# Designing a minibinder against a Chamaesiphon thioesterase family protein

The target is a thioesterase family protein from an unclassified Chamaesiphon.

Target sequence: MHVIQPSNPLAVELQLPVRTYDIDFAGIVSNIVYVRWLEDLRIEIMNSFFPLAEQLQDGIAPVVLQTKIDYKQSIQMSDRPIGKMWVESLASLRWIVSAEISISGKTSAIAQQTGIFINTDSKRPIRIPARLQQQYDESVSRSNS

Starting binder sequence: GEIEVTLRFSNGRVLSAIVDLEDLADEETREDIIAFFKYLVSDELPDSGISDEEVRSKMEEVFAAADQ

This is the structural model for those sequences.
């Protein structure tokens, strides 16, 4: 038996803004704000590895099919959370991203999103774009070498 | 090759979407297409009561037809 350490292919990191309107009446960041942060992180991955201009030219867009978030520690107005996201895996149609949101090195939330790409005109599912697949494969190869 | 897949559920609701015929025939992509139709039920037929199990069952009929 051996254990394969996970790699963090195509990882990005952002300081996540906490705004006054993100705070609920309990004084902590509302759970819905985490979904916005996940979208910001996905956009950063795409800007880094599959730019929006290329997606628009090709008539394709990602669609999130599932989001899972485990809330471990609340975030307050004074906190400066850091979000990290990476591409956990790619299959023929399906992409999976994983994220960790932390405060001063301590995990506040972990999340995973699963999705596909679609053709924006026909709305049909399409296979993972070749450019993204190539960058993912190269990133995994570097991690394993 | 695009094809329109139409699912008729036990509650009388209907859902249609266009998929690539090669993806219907490819066993590696079938789970992802099922996931896509589950998403479409949630998005287009909210509160319909259609279960994930029924979506899978209907898609398996489609896959079987594609194998003919």
């Amino acid at each position: 038996m051996h254990v394969i350490q996970p790699s963090n292919p195509l990882a990005v990191e952002l300081q996540l803004p906490v705004r006054t309107y993100d705070i609920d009446f309990a004084g902590i960041v509302s759970n819905i704000v985490y979904v916005r942060w996940l979208e910001d992180l996905r956009i950063e991955i795409m800007n880094s590895f599959f730019p929006l201009a290329e997606q628009l030219q090709d008539g394709i867009a990602p669609v999130v099919l599932q989001t899972k978030i485990d809330y471990k520690q609340s975030i307050q107005m004074s906190d400066r959370p850091i979000g990290k996201m990476w591409v956990e895996s790619l299959a023929s149609l399906r992409w999976i991203v994983s994220a960790e949101i932390s405060i001063s090195g301590k995990t506040s939330a972990i999340a995973q999103q699963t999705g596909i790409f679609i053709n924006t005109d026909s709305k049909r599912p399409i296979r993972i774009p070749a450019r993204l697949q190539q960058q993912y494969d190269e990133s995994v190869s570097r991690s394993n070498s | 090759g695009e094809i329109e897949v139409t699912l008729r559920f036990s509650n009388g609701r209907v859902l249609s979407a266009i998929v690539d015929l090669e993806d219907l025939a490819d066993e590696e992509t079938r789970e992802d297409i099922i996931a896509f139709f589950k998403y479409l039920v949630s998005d287009e037929l909210p509160d319909s009561g259609i279960s994930d199990e029924e979506v899978r069952s209907k898609m398996e009929e489609v896959f079987a037809a594609a194998d003919q």

All structures here are predicted, and every change in binding comes from a computational model scoring those interfaces, with nothing measured.

1. The first mutant changes three binder serines: S42A in helix 2, S51T in a loop and S57E in helix 3. It ties with the starting design by the score. None of these positions keeps up a contact with the target before or after, which probably explains the indifference. The starting sequence remains the working design.

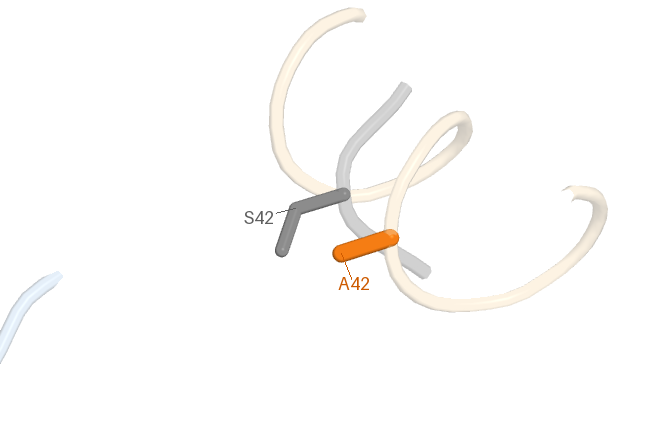
S42A has no target residue near enough to draw; in the close-ups, old side chains are gray, new ones orange and target residues blue. Only one of the repeated predictions is pictured each time, with dashes for its possible hydrogen bonds; the text follows the consensus of the predictions, so the two can differ.

2. I33V and F36E, both in helix 2, give a mutant that is inferior by the score. The binder's I33 only grazes target L93, but F36 rests against target I116 and P125. The mutant cannot be placed reliably, so its contacts are unknown. Putting a charged carboxylate on that greasy patch is the likelier problem, though the two changes are not separated.

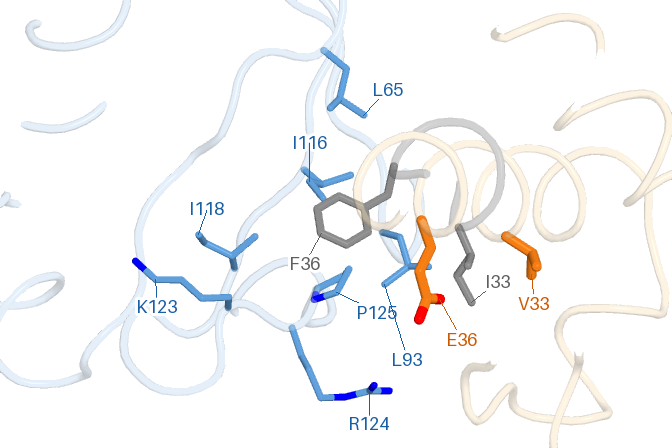
F36E and I33V with target L65, L93, I116, I118 and P125.

3. Helix 2 takes I34V, A35E and Y39L, and the result is inferior by the score. In the working design, I34 has no lasting target contact, A35 brushes target L65, and Y39 lies against target V63 and L65. No dependable binding position emerges. Leucine may cover less of this nonpolar strand than the ring does, and glutamate may sit poorly beside it.

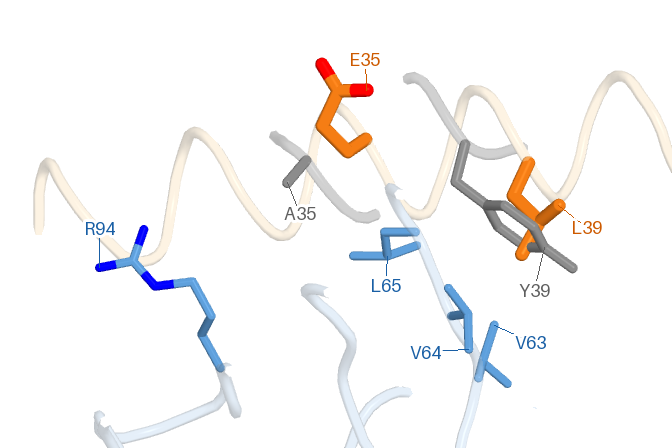
Y39L and A35E with target V63, V64, L65 and R94.

4. With E2D in strand 1, D20Q in strand 2 and D26E in a loop, the score is essentially unchanged. D2 keeps the salt bridge to target R124, while Q20 trades its own for packing against that arginine. E26 lightly touches target S92 and R127, and binder I33 now leans on target L93 and P125. R124 seems not to need both acids, unless the new packing compensates. The changes are not kept.

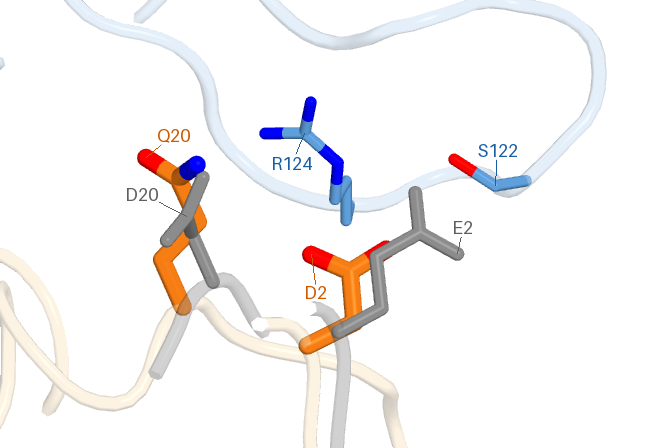
E2D and D20Q with target S122 and R124.

5. By the score, the combination of D20W in strand 2 with D32G and F36K in helix 2 is inferior. It removes D20's salt bridge to target R124 and F36's ring. It also removes the side chain of D32, a residue that packs against target L93 and R94, forms a salt bridge with R94 and hydrogen bonds to its backbone. With so much altered and no trustworthy complex predicted, no single cause stands out.

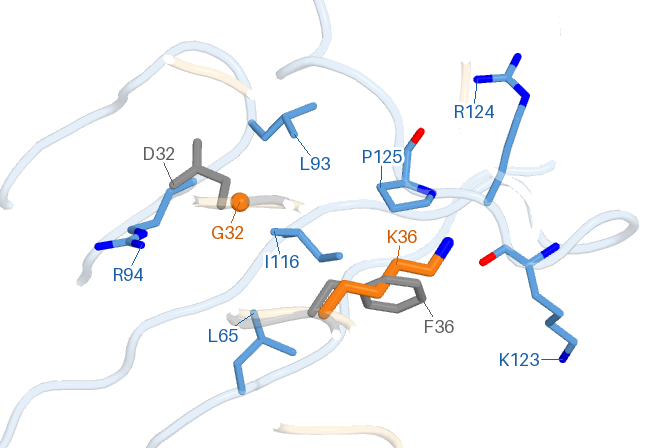
F36K and D32G laid onto the earlier design's pose, with target L65, L93, R94, I116 and P125.

6. D20N in strand 2, D26Y in the loop and A35S in helix 2 prove inferior by the score. Two acids near target R124 and R127 disappear, and a hydroxyl arrives at a position bordering target L65. The mutant's placement is uncertain. Mutant 4 tolerates a neutral residue at 20, so that lost salt bridge is an incomplete explanation.

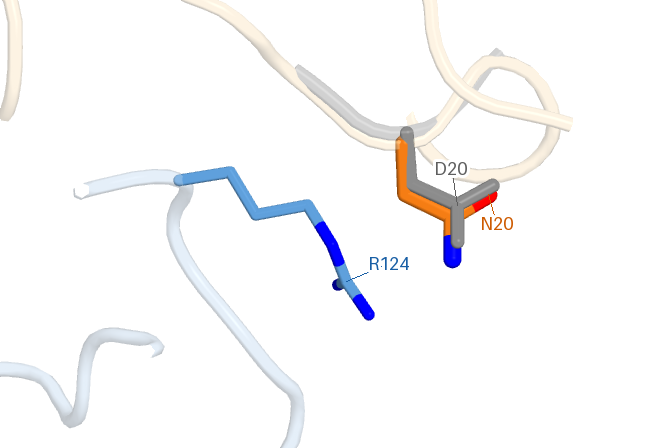
D20N laid onto the earlier design's pose, with target R124.

7. Pairing E2G in strand 1 with Y39E in helix 2 makes the design inferior by the score. Glycine cannot replace E2's salt bridge to target R124, and glutamate offers a charge where Y39 covers target V63 and L65. The model finds no convincing arrangement, plausibly because those hydrophobic residues give a carboxylate nothing to pair with.

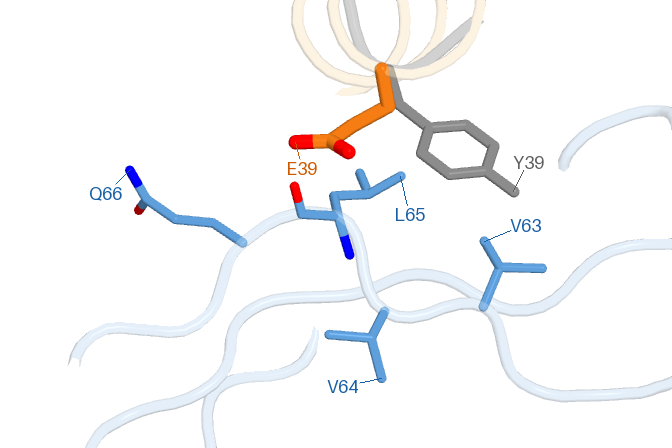
Y39E laid onto the earlier design's pose, with target V63, V64, L65 and Q66.

8. This mutant carries D23E in helix 1, plus D32E and F36Y in helix 2. It is inferior by the score. In the working design, D23 packs against target L93 and pairs with target R127, much as D32 pairs with R94. Each acid grows by one carbon and the ring at 36 gains a hydroxyl. Even conservative swaps can upset a close fit, but without a reliable structure the cause stays open.

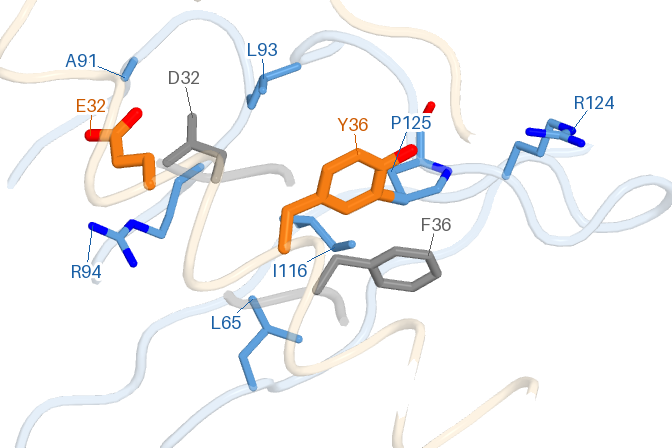
F36Y and D32E with target L65, L93, R94, I116 and P125.

9. The loop change D26N joins D32E and Y39I in helix 2, for a design that the score rates inferior. How it would sit on the target is unclear. The longer acid at 32 may miss the backbone of target R94, and branched isoleucine may be a poor substitute for a flat ring over target V63 and L65.

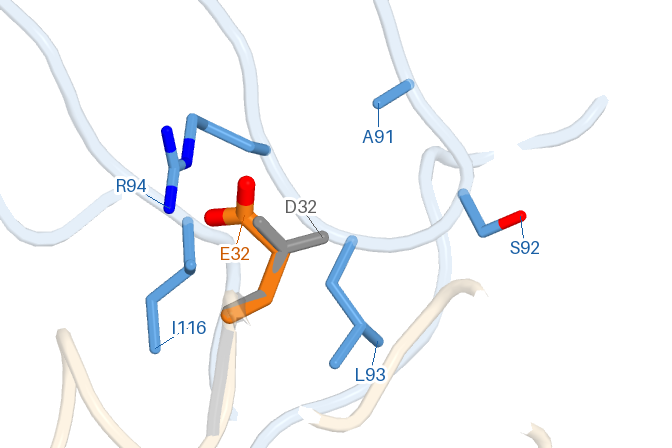
D32E laid onto the earlier design's pose, with target S92, L93, R94 and I116.

10. D23Q in helix 1 and A35Y in helix 2 together are inferior by the score. Glutamine lacks the charge that pairs D23 with target R127, while tyrosine brings a large, rigid ring to the spot beside target L65. Lost attraction or crowding could each explain why the prediction settles on no clear complex.

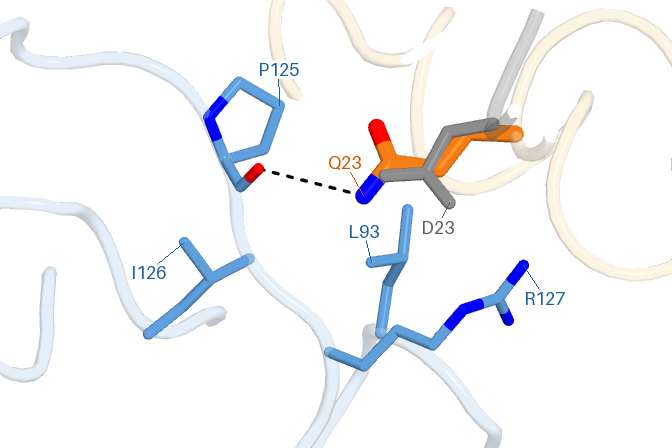
D23Q with target L93, P125, I126 and R127.

11. Next come D23P in helix 1 and Y39R in helix 2, an inferior pair by the score. Proline gives up the salt bridge to target R127 and restricts the backbone. Arginine brings a positive charge to the position facing target V63 and L65, which seem to prefer a nonpolar partner. The binder's orientation is left unresolved.

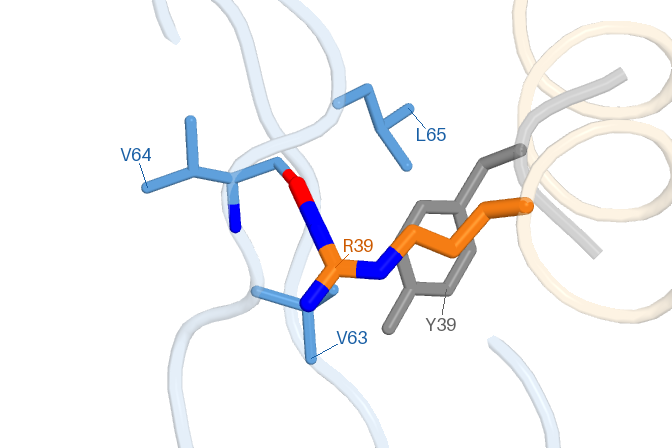
Y39R with target V63, V64 and L65.

12. Changing neighbors in helix 2, D32E and I33P, yields a mutant inferior by the score. I33 has little contact to lose, but proline lacks the backbone NH that a helix relies on and could distort the segment facing target L93 and R94. The longer acid may contribute too, though no credible placement is available to check.

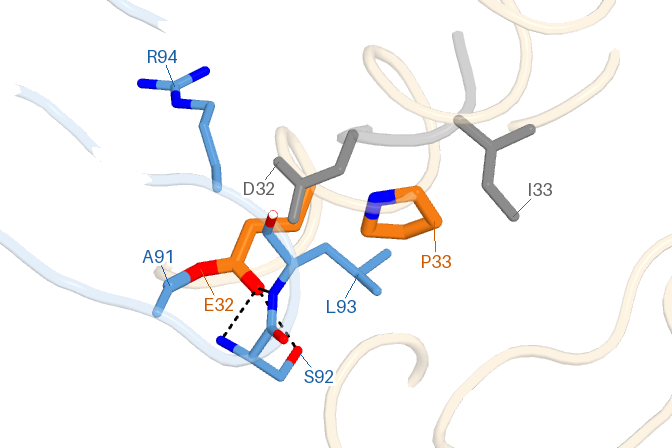
D32E and I33P with target A91, S92, L93 and R94.

13. The score also ranks E31A with D32S, both in helix 2, as inferior. E31 only skims target R94, whereas D32 is closely engaged with it. Both negative charges go, and the predicted complex becomes unreliable. The loss of D32's salt bridge looks the more probable reason.

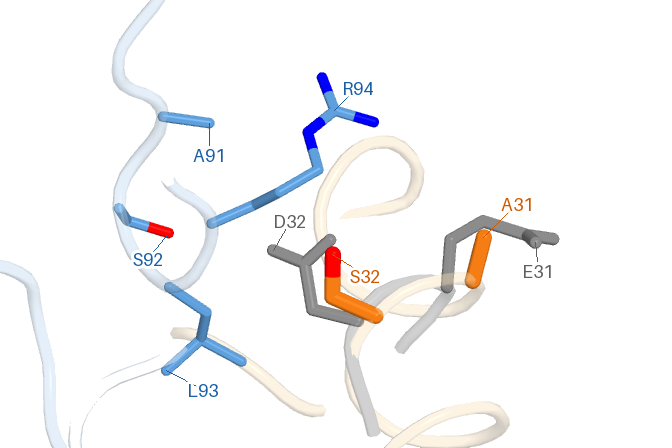
D32S and E31A with target A91, S92, L93 and R94.

14. E28H and F36I, again in helix 2, come out inferior by the score. E28 has just a glancing contact with target S92, so suspicion falls mainly on position 36. Isoleucine is hydrophobic but may lack the reach and flat face that F36 presents to target I116 and P125. The mutant's own contacts cannot be read with any certainty.

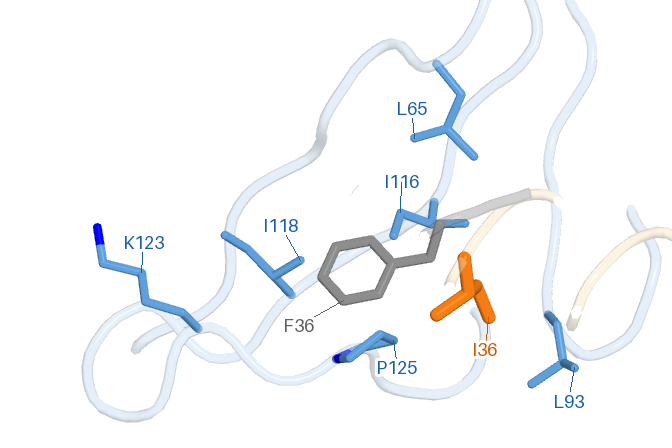
F36I with target L65, L93, I116, I118 and P125.

15. A mutant with E2N in strand 1 and D23E in helix 1 is inferior by the score. E2N removes one salt bridge to target R124, and D23E lengthens the acid that meets target L93 and R127. No firm binding geometry results. D23E also appears in mutant 8, hinting that length matters here, although it is never tested alone.

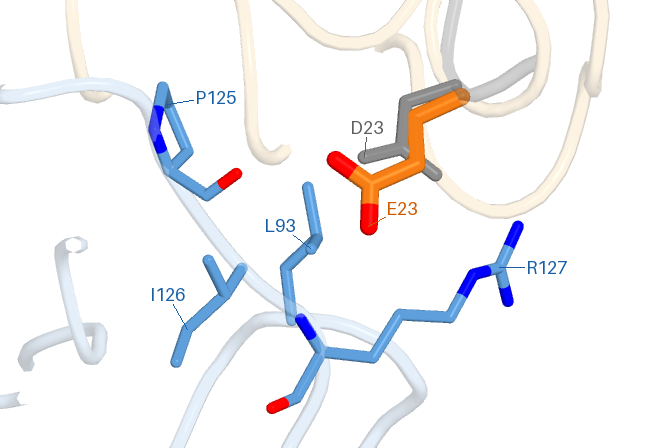
D23E laid onto the earlier design's pose, with target L93, P125, I126 and R127.

16. A35M and F36Y, side by side in helix 2, are far superior by the score. Where alanine hardly reaches target L65, M35 packs against both L65 and T114. Y36 keeps the contacts with target I116 and P125, adds L65 and I118, and hydrogen bonds to the backbone of target K123. Flexible methionine and the hydroxyl-tipped ring appear to fill this surface more completely, though their shares are unknown. F36Y is also in mutant 8, so that setback may reflect its longer acids or the absence of M35. This becomes the working design.

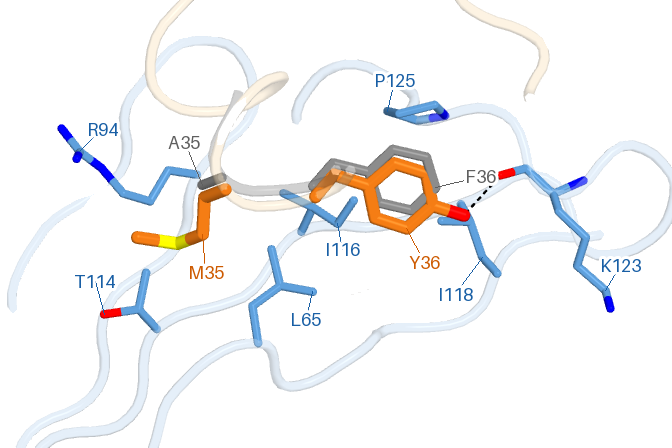
F36Y and A35M with target L65, T114, I116, I118, K123 and P125.

17. Adding I3T in strand 1, T29A in helix 2 and S57E in helix 3 gives a design superior by the score. Positions 3 and 57 stay clear of the target, and A29 packs against target L93 as threonine does. Binder D32 gains a hydrogen bond to L93's backbone, perhaps because the smaller neighbor allows a closer approach. No change is isolated, and all three pass into the working design.

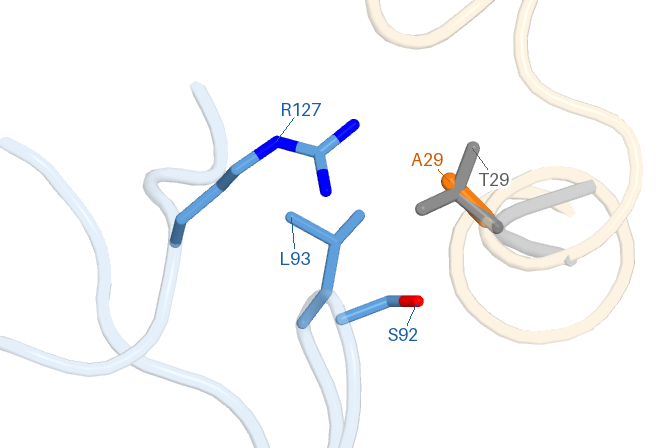
T29A with target S92, L93 and R127.

18. With E2V in strand 1 and D43K in helix 2, the mutant is superior by the score. V2 loses the salt bridge to target R124 and only just reaches it, while position 43 has no persistent target contact in either form. The contacts do not explain the gain, but they suggest E2's salt bridge is dispensable here. The working design takes both changes.

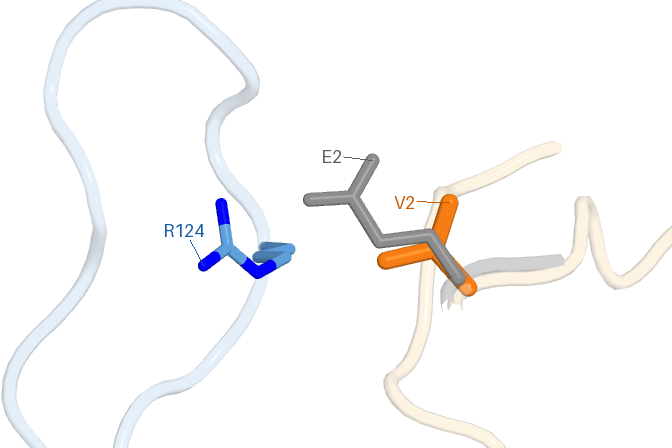
E2V with target R124.

19. E31D and Y36S in helix 2 produce a design far inferior by the score. S36 retains only target P125, losing L65, I116, I118 and the hydrogen bond to K123, and the binder shifts. Binder I18 and D20 lose their contacts with target R124, and D20 takes over from D26 in pairing with target R127. New backbone hydrogen bonds link binder D31, S16 and D32 to target R94, R124 and S92, respectively. They apparently cannot make up for the missing ring, and both changes are dropped.

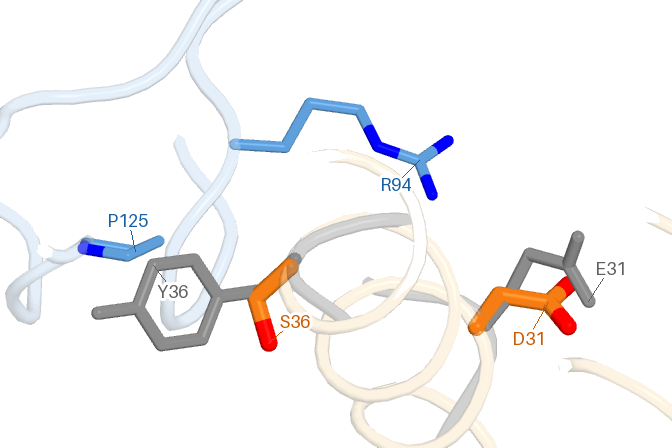
Y36S and E31D with target R94 and P125, the old binder laid onto the new pose.

The best design is mutant 18, which carries E2V, I3T, T29A, A35M, F36Y, D43K and S57E. It is far superior to the start by the score, and its interface is predicted with confidence.

Final binder sequence: GVTEVTLRFSNGRVLSAIVDLEDLADEEAREDIIMYFKYLVSKELPDSGISDEEVREKMEEVFAAADQ

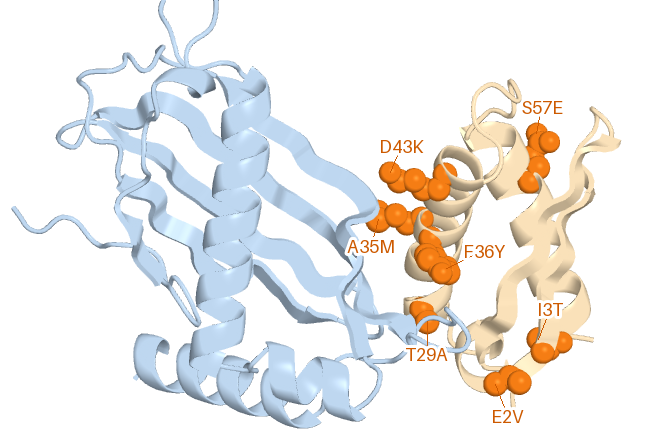
The whole final complex, with the target pale blue, the binder pale orange and side chains that differ from the start as orange spheres.

The predictions favor a binder whose helix 2 covers the target's largely nonpolar strands. Position 36 does best as a tyrosine that packs against target L65, I116, I118 and P125 and bonds to the K123 backbone. It is paired with methionine at 35, reaching target L65 and T114, and tyrosine at 39, over target V63 and L65. A small alanine at 29 fits against target L93.

Around this core, the predictions favor short acids facing the target's arginines. Binder D32 engages R94 and the backbone of L93 and R94, while D23 and D26 pair with R127. At target R124, binder I18 packs and D20 forms a salt bridge, though this site seems more forgiving and needs no acid at position 2.

The computed results argue against charges at 35, 36 or 39, giving up either aromatic ring, proline in the contacting helices, and replacing D23 or D32, even with glutamate. Since every mutant combines several changes, these preferences are inferred from patterns across them.